Target, an SRPBCC family protein from a Candidatus Bathyarchaeota archaeon: MPTAESKITVKAKVEEIYGFLRDLRNIGRCLGVVEEINLVDGEAIWILKTQQARITRTREVRAKYITLEENKRIIWEAKGGNLYIHGEFIFKTNSEIEVNVKLTFEVLGPLGAILRPMISITIGSRLESLIQYLKENVEASHTLIHKPV

Starting nanobody: EVQLQASGGGLVQAGGSLRLSCAASGRTEDIDIMAWFRQAPGKEREFVTAILWDDGLSSYTDSVKGRFTISRDNAKNTVYLEMNSLKPEDTAVYYCATYGLGYPPNSKRDDIPSYWGQGTQVTVSS

Structure prediction before any mutation:
């Protein structure tokens, strides 16, 4: 399964990082493949961008939390059609907050064999975009820089 | 509604090179993925390489990585397969195919390409 992982330092309180990620809309916006989000009973419907939907033959995925350990760990997943997405945030409180971020994108079924190598090439870049979006939103809590996303 | 025309096959010595072309016509706006498959005598058709139409990302089966390169020319609606360091094991009929909108009415499987081109023979002698 195409997977990327990175450890980062985030210059924010762990409660601010956890609180931002405790909203599935924010996670969906970080990924760069979602164009619209509808909240449903603690879960979210992520409507994929047109290109991604056509390629994966998946128009939407349902996102939910799997594990929530306040200020320590978040595990989440999103499933729909041929697409499975899984993510993990682990927080360590040292002199600064260390966050271990893991992201998995899998395309199920026979089309997966064609797409999986392409996803493996790009998943590191998607993880870096997620990290950048996270840091921009939590490290500048009083003064936000407006950026297109 | 998409037509595919493959060309450029031939006979080549081991270690040599060939360039295949696949020209698309018709409703080319419906194409998401262009792919090459090959079929050796007595063998099943197998995936070789594919390219995403919009952003040019590509994937390759392991046996051709580093030797084959897929590319596209959007202005001509054409993809190319540069085949280098050819081996006798590469001998096959090569087919181009598409994945995209407008599935043939008789197909419901996601693993089956929407349209196929005519094959072009590649023969690599030792």
């Amino acid at each position: 399964m195409p997977t990327a992982e990175s450890k980062i330092t985030v210059k924010a309180k762990v409660e601010e990082i956890y609180g931002f990620l405790r909203d599935l809309r924010n996670i969906g916006r970080c990924l760069g493949v979602v164009e619209e989000i509808n909240l449903v009973d603690g879960e979210a419907i992520w409507i994929l961008k047109t290109q991604q939907a056509r390629i994966t033959r998946t128009r939407e995925v349902r996102a939910k939390y799997i594990t929530l350990e306040e200020n320590k760990r978040i595990i989440w997943e999103a499933k729909g059609g041929n697409l499975y997405i899984h993510g993990e945030f682990i927080f360590k409180t040292n002199s600064e907050i260390e966050v271990n971020v893991k992201l998995t994108f899998e395309v199920l079924g026979p089309l997966g064999a064609i797409l999986r190598p392409m996803i493996s090439i790009t998943i590191g870049s998607r993880l870096e975009s997620l990290i950048q979006y996270l840091k921009e939103n939590v490290e500048a809590s009083h003064t936000l820089i407006h950026k297109p996303v | 509604e998409v037509q595919l025309q493959a060309s450029g096959g031939g006979l080549v010595q081991a270690g040599g090179s060939l360039r295949l072309s696949c020209a698309a016509s018709g409703r080319t706006e419906d194409i998401d993925i262009m792919a090459w498959f090959r079929q050796a005598p007595g063998k099943e058709r197998e995936f070789v390489t594919a390219i995403l139409w919009d952003d040019g990302l590509s994937s390759y089966t392991d046996s051709v990585k580093g030797r084959f390169t897929i590319s596209r020319d959007n202005a001509k609606n054409t993809v190319y397969l540069e085949m280098n360091s050819l081996k006798p094991e590469d001998t096959a009929v090569y087919y181009c195919a598409t994945y995209g909108l407008g599935y043939p009415p008789n197909s419901k499987r996601d693993d089956i390409p929407s349209y196929w081109g005519q094959g072009t023979q590649v023969t690599v002698s030792s």

The site combined a hydrophobic helical surface, spanning target Pro110 to Thr122, with a more polar patch around target Arg54, Arg57, Arg59 and Asn82. Initially, binder Phe47, Leu52, Leu57, Ser59 and Tyr99 met the hydrophobic surface, while binder Asp32 formed a salt bridge with target Arg54.

All structures and binding effects were computed, not measured. Numbering is sequential along each chain, not by antibody convention, and residues are the binder's unless labelled as the target's.

## Round 1

Serine in place of Gly102, proline in place of Arg109, tryptophan in place of Ile112: the predicted effect was favorable for binding, making this the running best. None of the old residues had steadily touched the target. Trp112 now lay against target Pro110, the other two made light contacts, and Phe37 reached target Ile114. Aromatic rings pack well on proline, a plausible contribution, though no change was isolated.

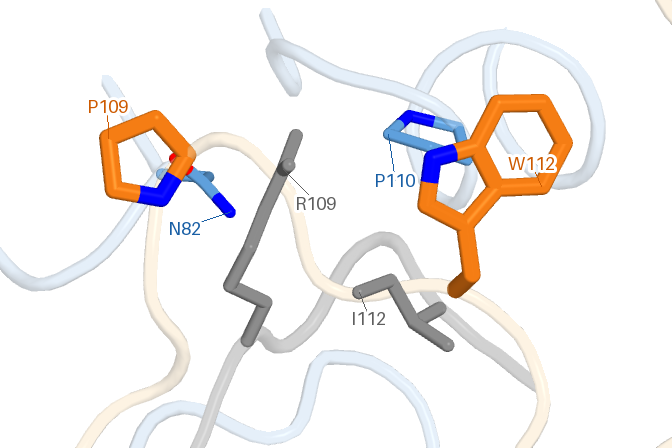
Proline in place of Arg109 and tryptophan in place of Ile112 near target Asn82 and Pro110, with superimposed old side chains gray, new ones orange and target residues blue. Throughout, dashed lines are the polar contacts of just the one model drawn; the text follows the consensus of the predictions, so the two can differ.

## Round 2

With aspartate in place of Glu29, glycine in place of Pro104 and serine in place of Pro105, the binder's hold was predicted to loosen, so the running best stood. Position 29 lost its light touch on target Arg54, while Gly104 and Ser105 grazed target Arg59. Packing lost elsewhere, including Ser59 on target Met118, may have mattered.

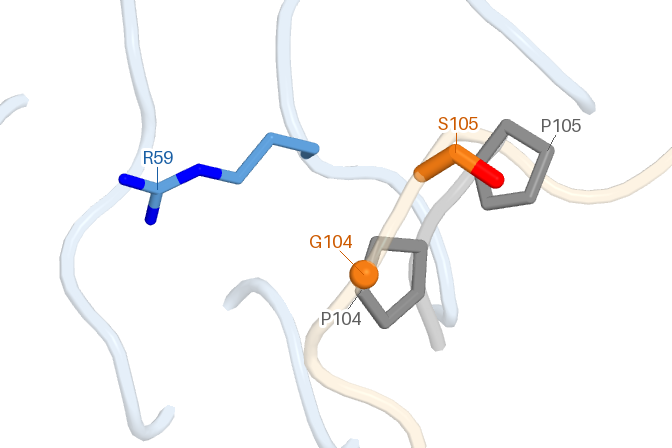
Glycine in place of Pro104 and serine in place of Pro105, beside target Arg59.

## Round 3

Threonine in place of Leu52, asparagine in place of Ser59 and lysine in place of Leu101 seemed to hurt predicted binding greatly. No reliable pose emerged. Leu52 had packed against target Ile55 and Met118, and Ser59 had hydrogen-bonded to the backbone of target Ile114. Smaller, polar threonine probably covered that surface poorly.

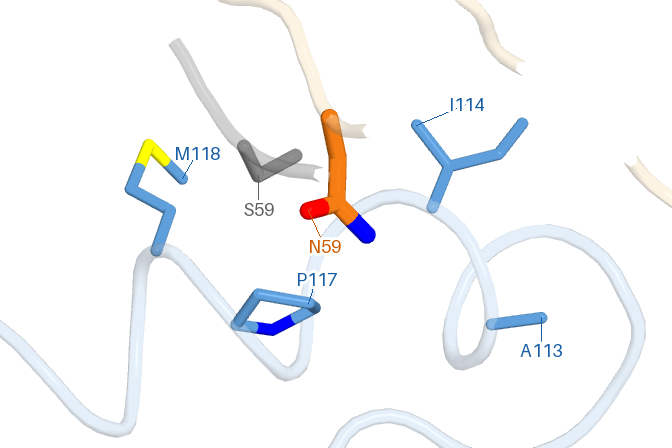
Asparagine in place of Ser59, with target Ile114, Pro117 and Met118.

## Round 4

The variant with valine in place of both Ile33 and Ile51, and arginine in place of Ser58, performed far worse than the running best in prediction. Its placement was uncertain. Shortening Ile33 may have weakened packing on target Ile55, while arginine put charge where serine had skimmed target Met118 and Ile121.

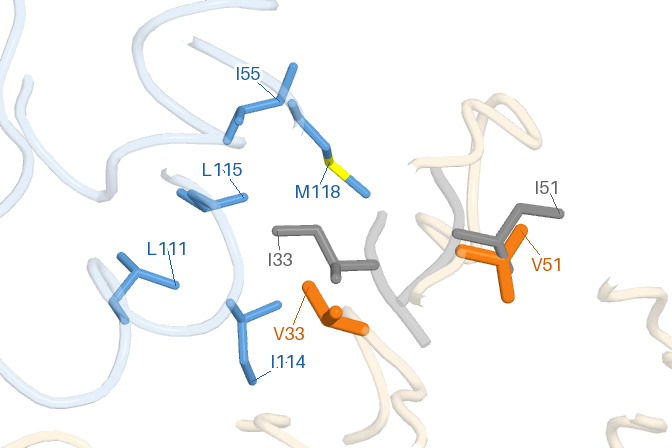
Valine in place of Ile33 and Ile51, with target Ile55, Ile114 and Met118.

## Round 5

Arginine in place of Leu57, leucine in place of Ser102, serine in place of Asp111: the computed effect was strongly unfavorable. No dependable complex resulted. Leu57 had covered target Met118 and Asp111 had paired with target Arg57, so losing hydrophobic cover or the salt bridge could explain it.

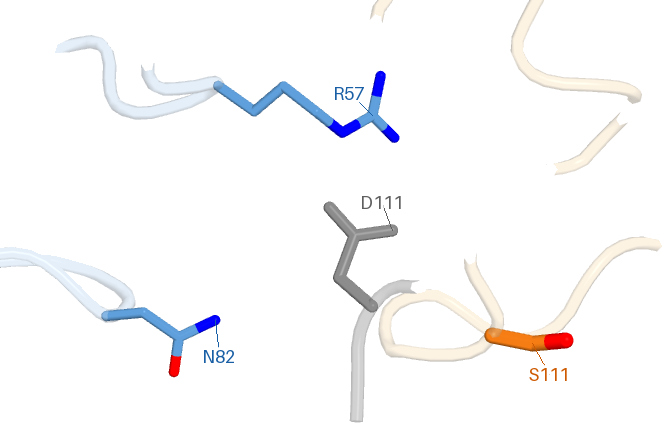
Serine in place of Asp111, overlaid on the earlier pose with target Arg57 and Asn82.

## Round 6

Given methionine in place of Leu52, leucine in place of Lys108 and phenylalanine in place of Asp110, the hold was expected to loosen sharply. Leu52 had fitted against target Ile55 and Met118, and Lys108 had bonded through its backbone to target Asn82. Methionine kept position 52 hydrophobic, so shape may matter there, but without a trustworthy pose the cause remained open.

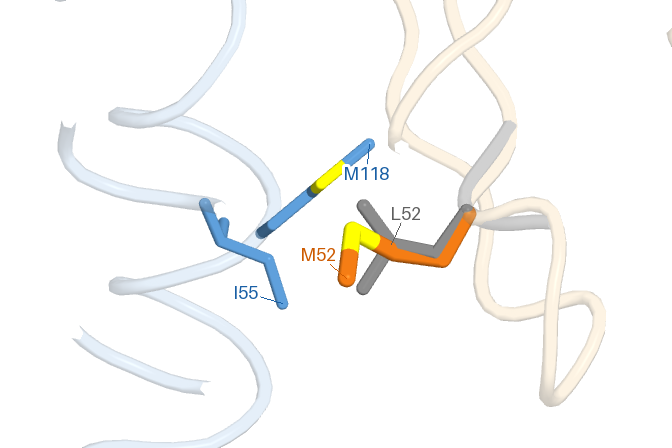
Methionine in place of Leu52, overlaid on the earlier pose with target Ile55 and Met118.

## Round 7

Arginine in place of Ser59, tryptophan in place of Gly100 and isoleucine in place of Ser102 appeared to harm modelled binding severely. The binder could not be placed reliably. Ser59 had nestled against target Pro117 and Met118, and the other two had brushed target Arg57. Larger side chains may have crowded both patches.

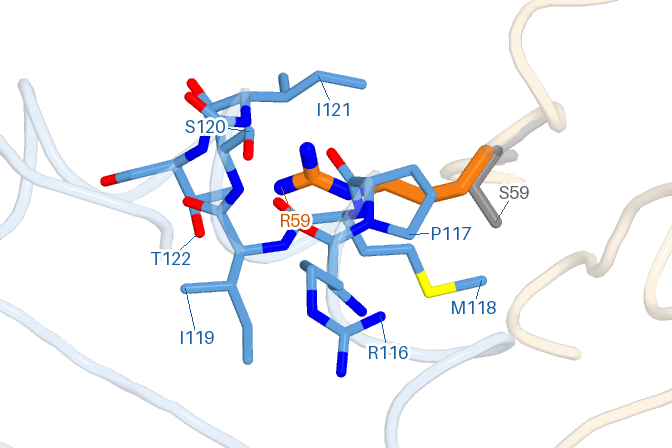
Arginine in place of Ser59, overlaid on the earlier pose with target Arg116 through Thr122.

## Round 8

With leucine in place of Asp32, aspartate in place of Asn106 and valine in place of Ser107, predicted performance fell far below the running best. The pose was unresolved. Asn106 had hydrogen-bonded to the target backbone at Arg59 and Glu60, and Ser107 to target Arg57 and Asn82. Aspartate and valine lack side-chain hydrogen-bond donors, which probably undermined this network.

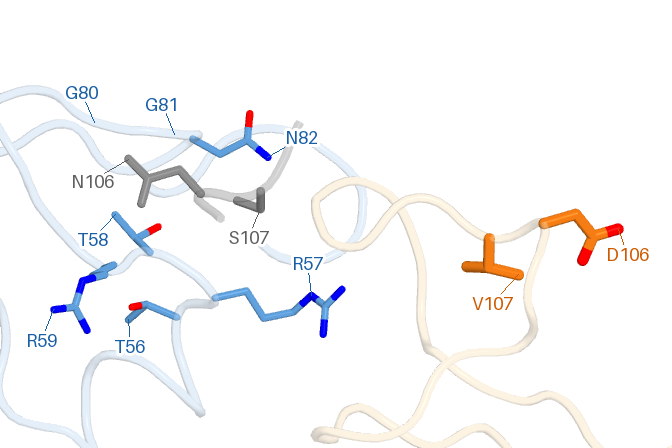
Aspartate in place of Asn106 and valine in place of Ser107, overlaid on the earlier pose with target Arg57, Arg59 and Asn82.

## Round 9

Threonine in place of Ser59, lysine in place of Gly100, phenylalanine in place of Tyr103: the predicted effect was highly unfavorable. No convincing pose remained. Tyr103 had rested on target Ala53. Removing its hydroxyl could have mattered, as could added bulk beside target Met118 and Arg57.

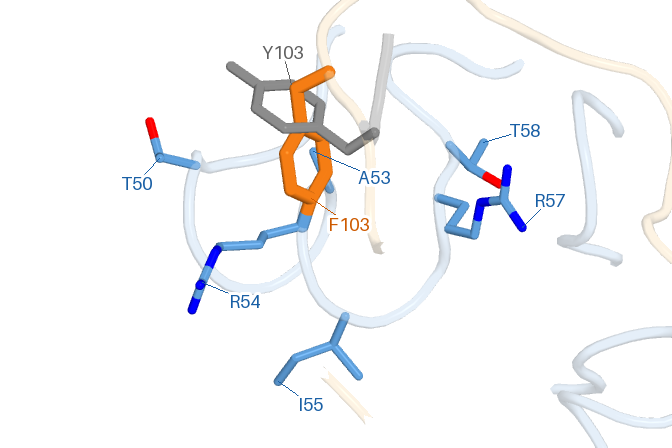
Phenylalanine in place of Tyr103, with target Ala53, Arg54 and Arg57.

## Round 10

With glutamate in place of Asp30, phenylalanine in place of Tyr103 and lysine in place of Ser107, the modelled hold loosened greatly. The arrangement was uncertain. Asp30 had only grazed target Arg54, whereas Ser107 had made close hydrogen bonds that a long lysine probably could not reproduce. Phe103, shared with round 9, also remained suspect.

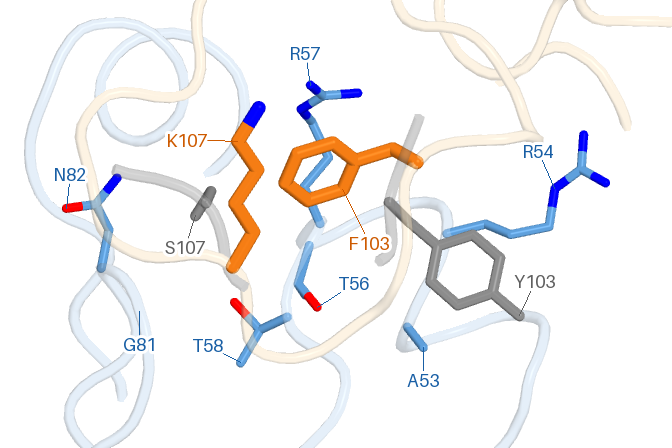
Phenylalanine in place of Tyr103 and lysine in place of Ser107, overlaid on the earlier pose with target Ala53, Arg57 and Asn82.

## Round 11

Glycine in place of Asp55, serine in place of Pro105 and proline in place of Lys108 seemed to help predicted binding, and joined round 1's changes in the running best. Position 55 still lacked steady contact, and Ser105 lightly touched target Arg57 and Arg59. Pro108 kept the backbone bond to target Asn82, while Gly100 gained one to target Arg57. A better loop shape was plausible, although Ser105 and the Gly100 bond had also appeared in unsuccessful round 2.

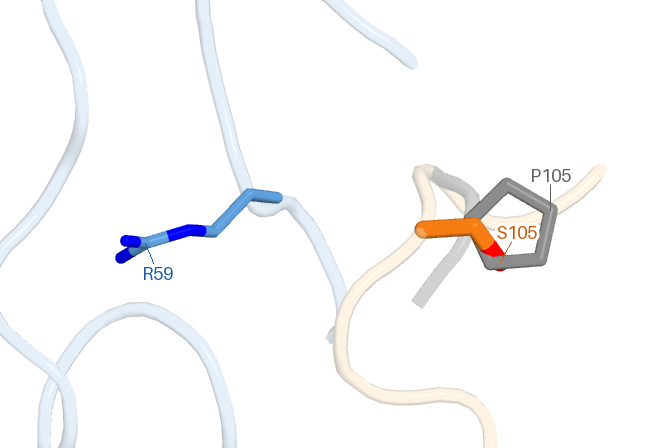
Serine in place of Pro105, beside target Arg59.

## Round 12

The variant with isoleucine in place of Ala50, phenylalanine in place of Leu52 and threonine in place of Tyr103 was predicted to perform far worse than the running best. It lacked a credible pose. Ala50 and Leu52 had bordered target Met118, where extra bulk may not have fitted, and threonine removed the ring that had lain against target Arg59.

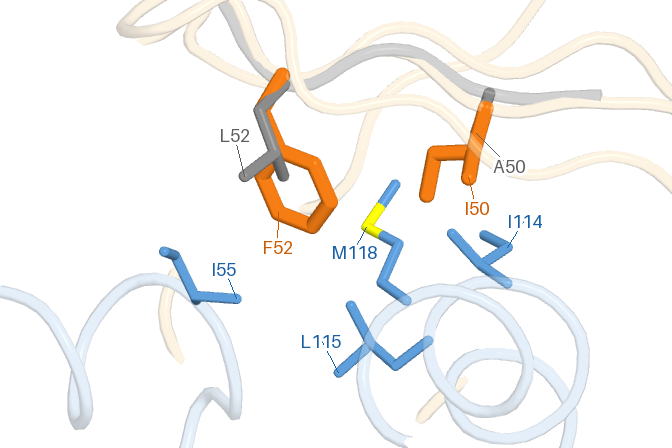
Isoleucine in place of Ala50 and phenylalanine in place of Leu52, overlaid on the earlier pose with target Ile55, Ile114 and Met118.

## Round 13

Arginine in place of Tyr99, threonine in place of Asn106, asparagine in place of Asp111: the computed effect was very unfavorable. Placement was unreliable. Tyr99 and Asp111 had both contacted target Arg57, so adding positive charge while removing negative charge probably made a poor match. Asn106's hydrogen bonds were also at risk.

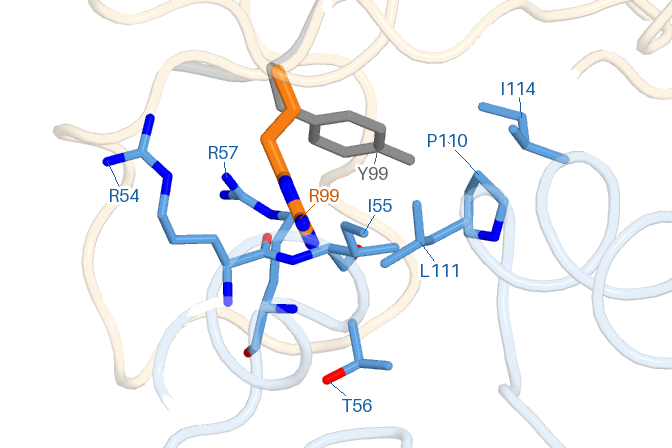
Arginine in place of Tyr99, overlaid on the earlier pose with target Arg57, Leu111 and Ile114.

## Round 14

Given methionine in place of Ala35, serine in place of Leu57 and phenylalanine in place of Ser58, the hold was predicted to weaken drastically. No clear pose emerged. Serine probably surrendered Leu57's packing on target Met118, while the other changes enlarged small residues lying near target Ile114 and Ile121.

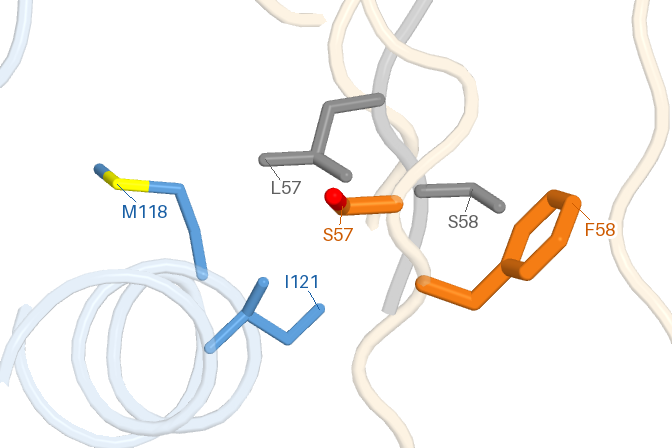
Serine in place of Leu57 and phenylalanine in place of Ser58, with target Met118 and Ile121.

## Round 15

Valine in place of Leu57, phenylalanine in place of Tyr99 and asparagine in place of Pro109 seemed to hurt computed binding badly. Val57 still met target Met118. Phe99 kept its packing but, lacking a hydroxyl, lost the hydrogen bond to the backbone of target Leu111. Ser107 also lost its bonds to target Arg57, suggesting that packing could not substitute for these polar contacts.

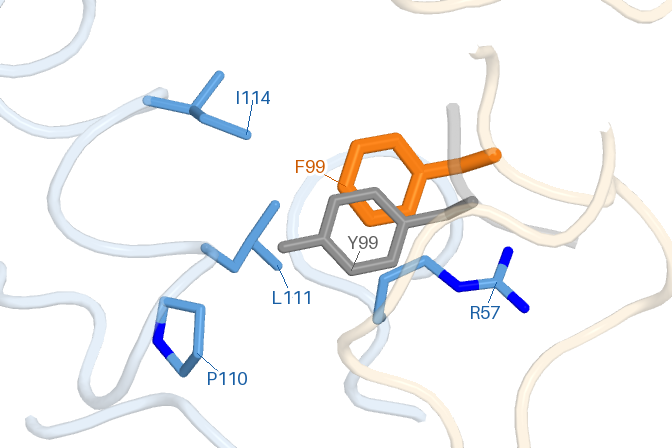
Phenylalanine in place of Tyr99, with target Arg57, Leu111 and Ile114.

## Round 16

With glutamate in place of Tyr99, tryptophan in place of Ser102 and glutamine in place of Pro109, the binder fared far worse than the running best in prediction. Trp102 spread across the target's arginine patch, and Gln109 reached target Arg57. However, position 99 let go of target Leu111, and Ser107 again lost its bonds to target Arg57. The added contacts apparently did not compensate.

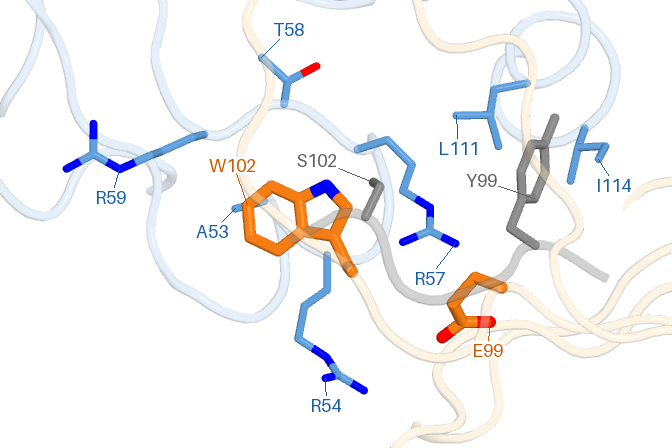
Glutamate in place of Tyr99 and tryptophan in place of Ser102, with target Arg54, Arg57, Arg59 and Leu111.

## Round 17

Glutamine in place of Glu29, leucine in place of Trp53, glycine in place of Pro104: the predicted effect was favorable, and all were kept. Position 29 went from brushing target Arg54 to hydrogen-bonding with it through the binder backbone. Position 53 still had no steady contact, and position 104 still grazed target Arg59. The new bond may have helped, but contacts explained little else.

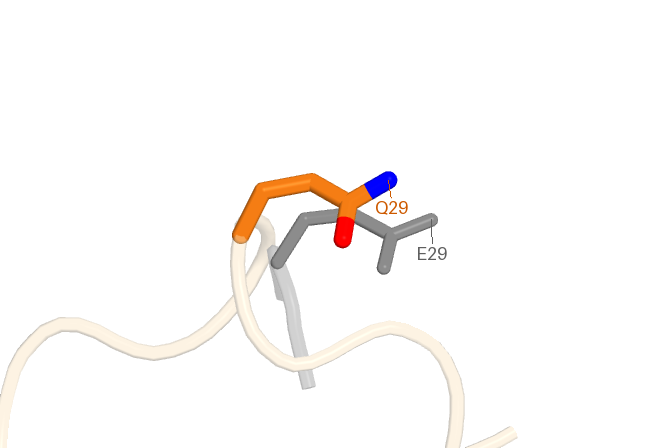
Glutamine in place of Glu29, with no target residue close enough to draw.

## What the predictions favored

The overall best combined the changes from rounds 1, 11 and 17, and was predicted to bind far better than the start, with a confidently modelled interface.

Final nanobody: EVQLQASGGGLVQAGGSLRLSCAASGRTQDIDIMAWFRQAPGKEREFVTAILLDGGLSSYTDSVKGRFTISRDNAKNTVYLEMNSLKPEDTAVYYCATYGLSYGSNSPPDDWPSYWGQGTQVTVSS

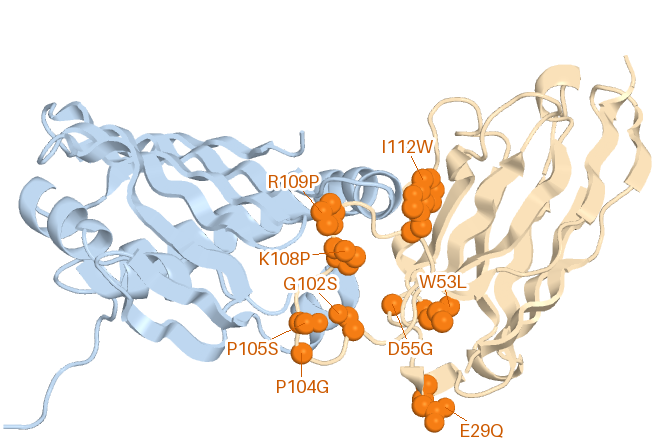
The final complex, with the target pale blue, the binder pale orange and side chains differing from the start as orange spheres.

Because changes came in groups, preferences at single positions remain inferences. On the target's hydrophobic surface, the predictions favored Phe37 and Phe47 against target Ile114, Leu52 and Leu57 against target Met118, and Trp112 against target Pro110, with small Ala50 and hydrogen-bonding Ser59 alongside.

Around target Arg57, they favored Tyr99 with its hydroxyl, compact Gly100, negatively charged Asp111, and the hydrogen bonds of Asn106 and Ser107 to the target backbone. Acidic Asp32 complemented target Arg54.

Designs fared poorly in prediction when they added bulk at binder positions 50, 58, 59 or 100, or replaced Leu52, Leu57, Tyr103 or the polar partners of the target's Arg57 loop. Gains came with changes at positions that had made little or only backbone contact, leaving the central side chains intact.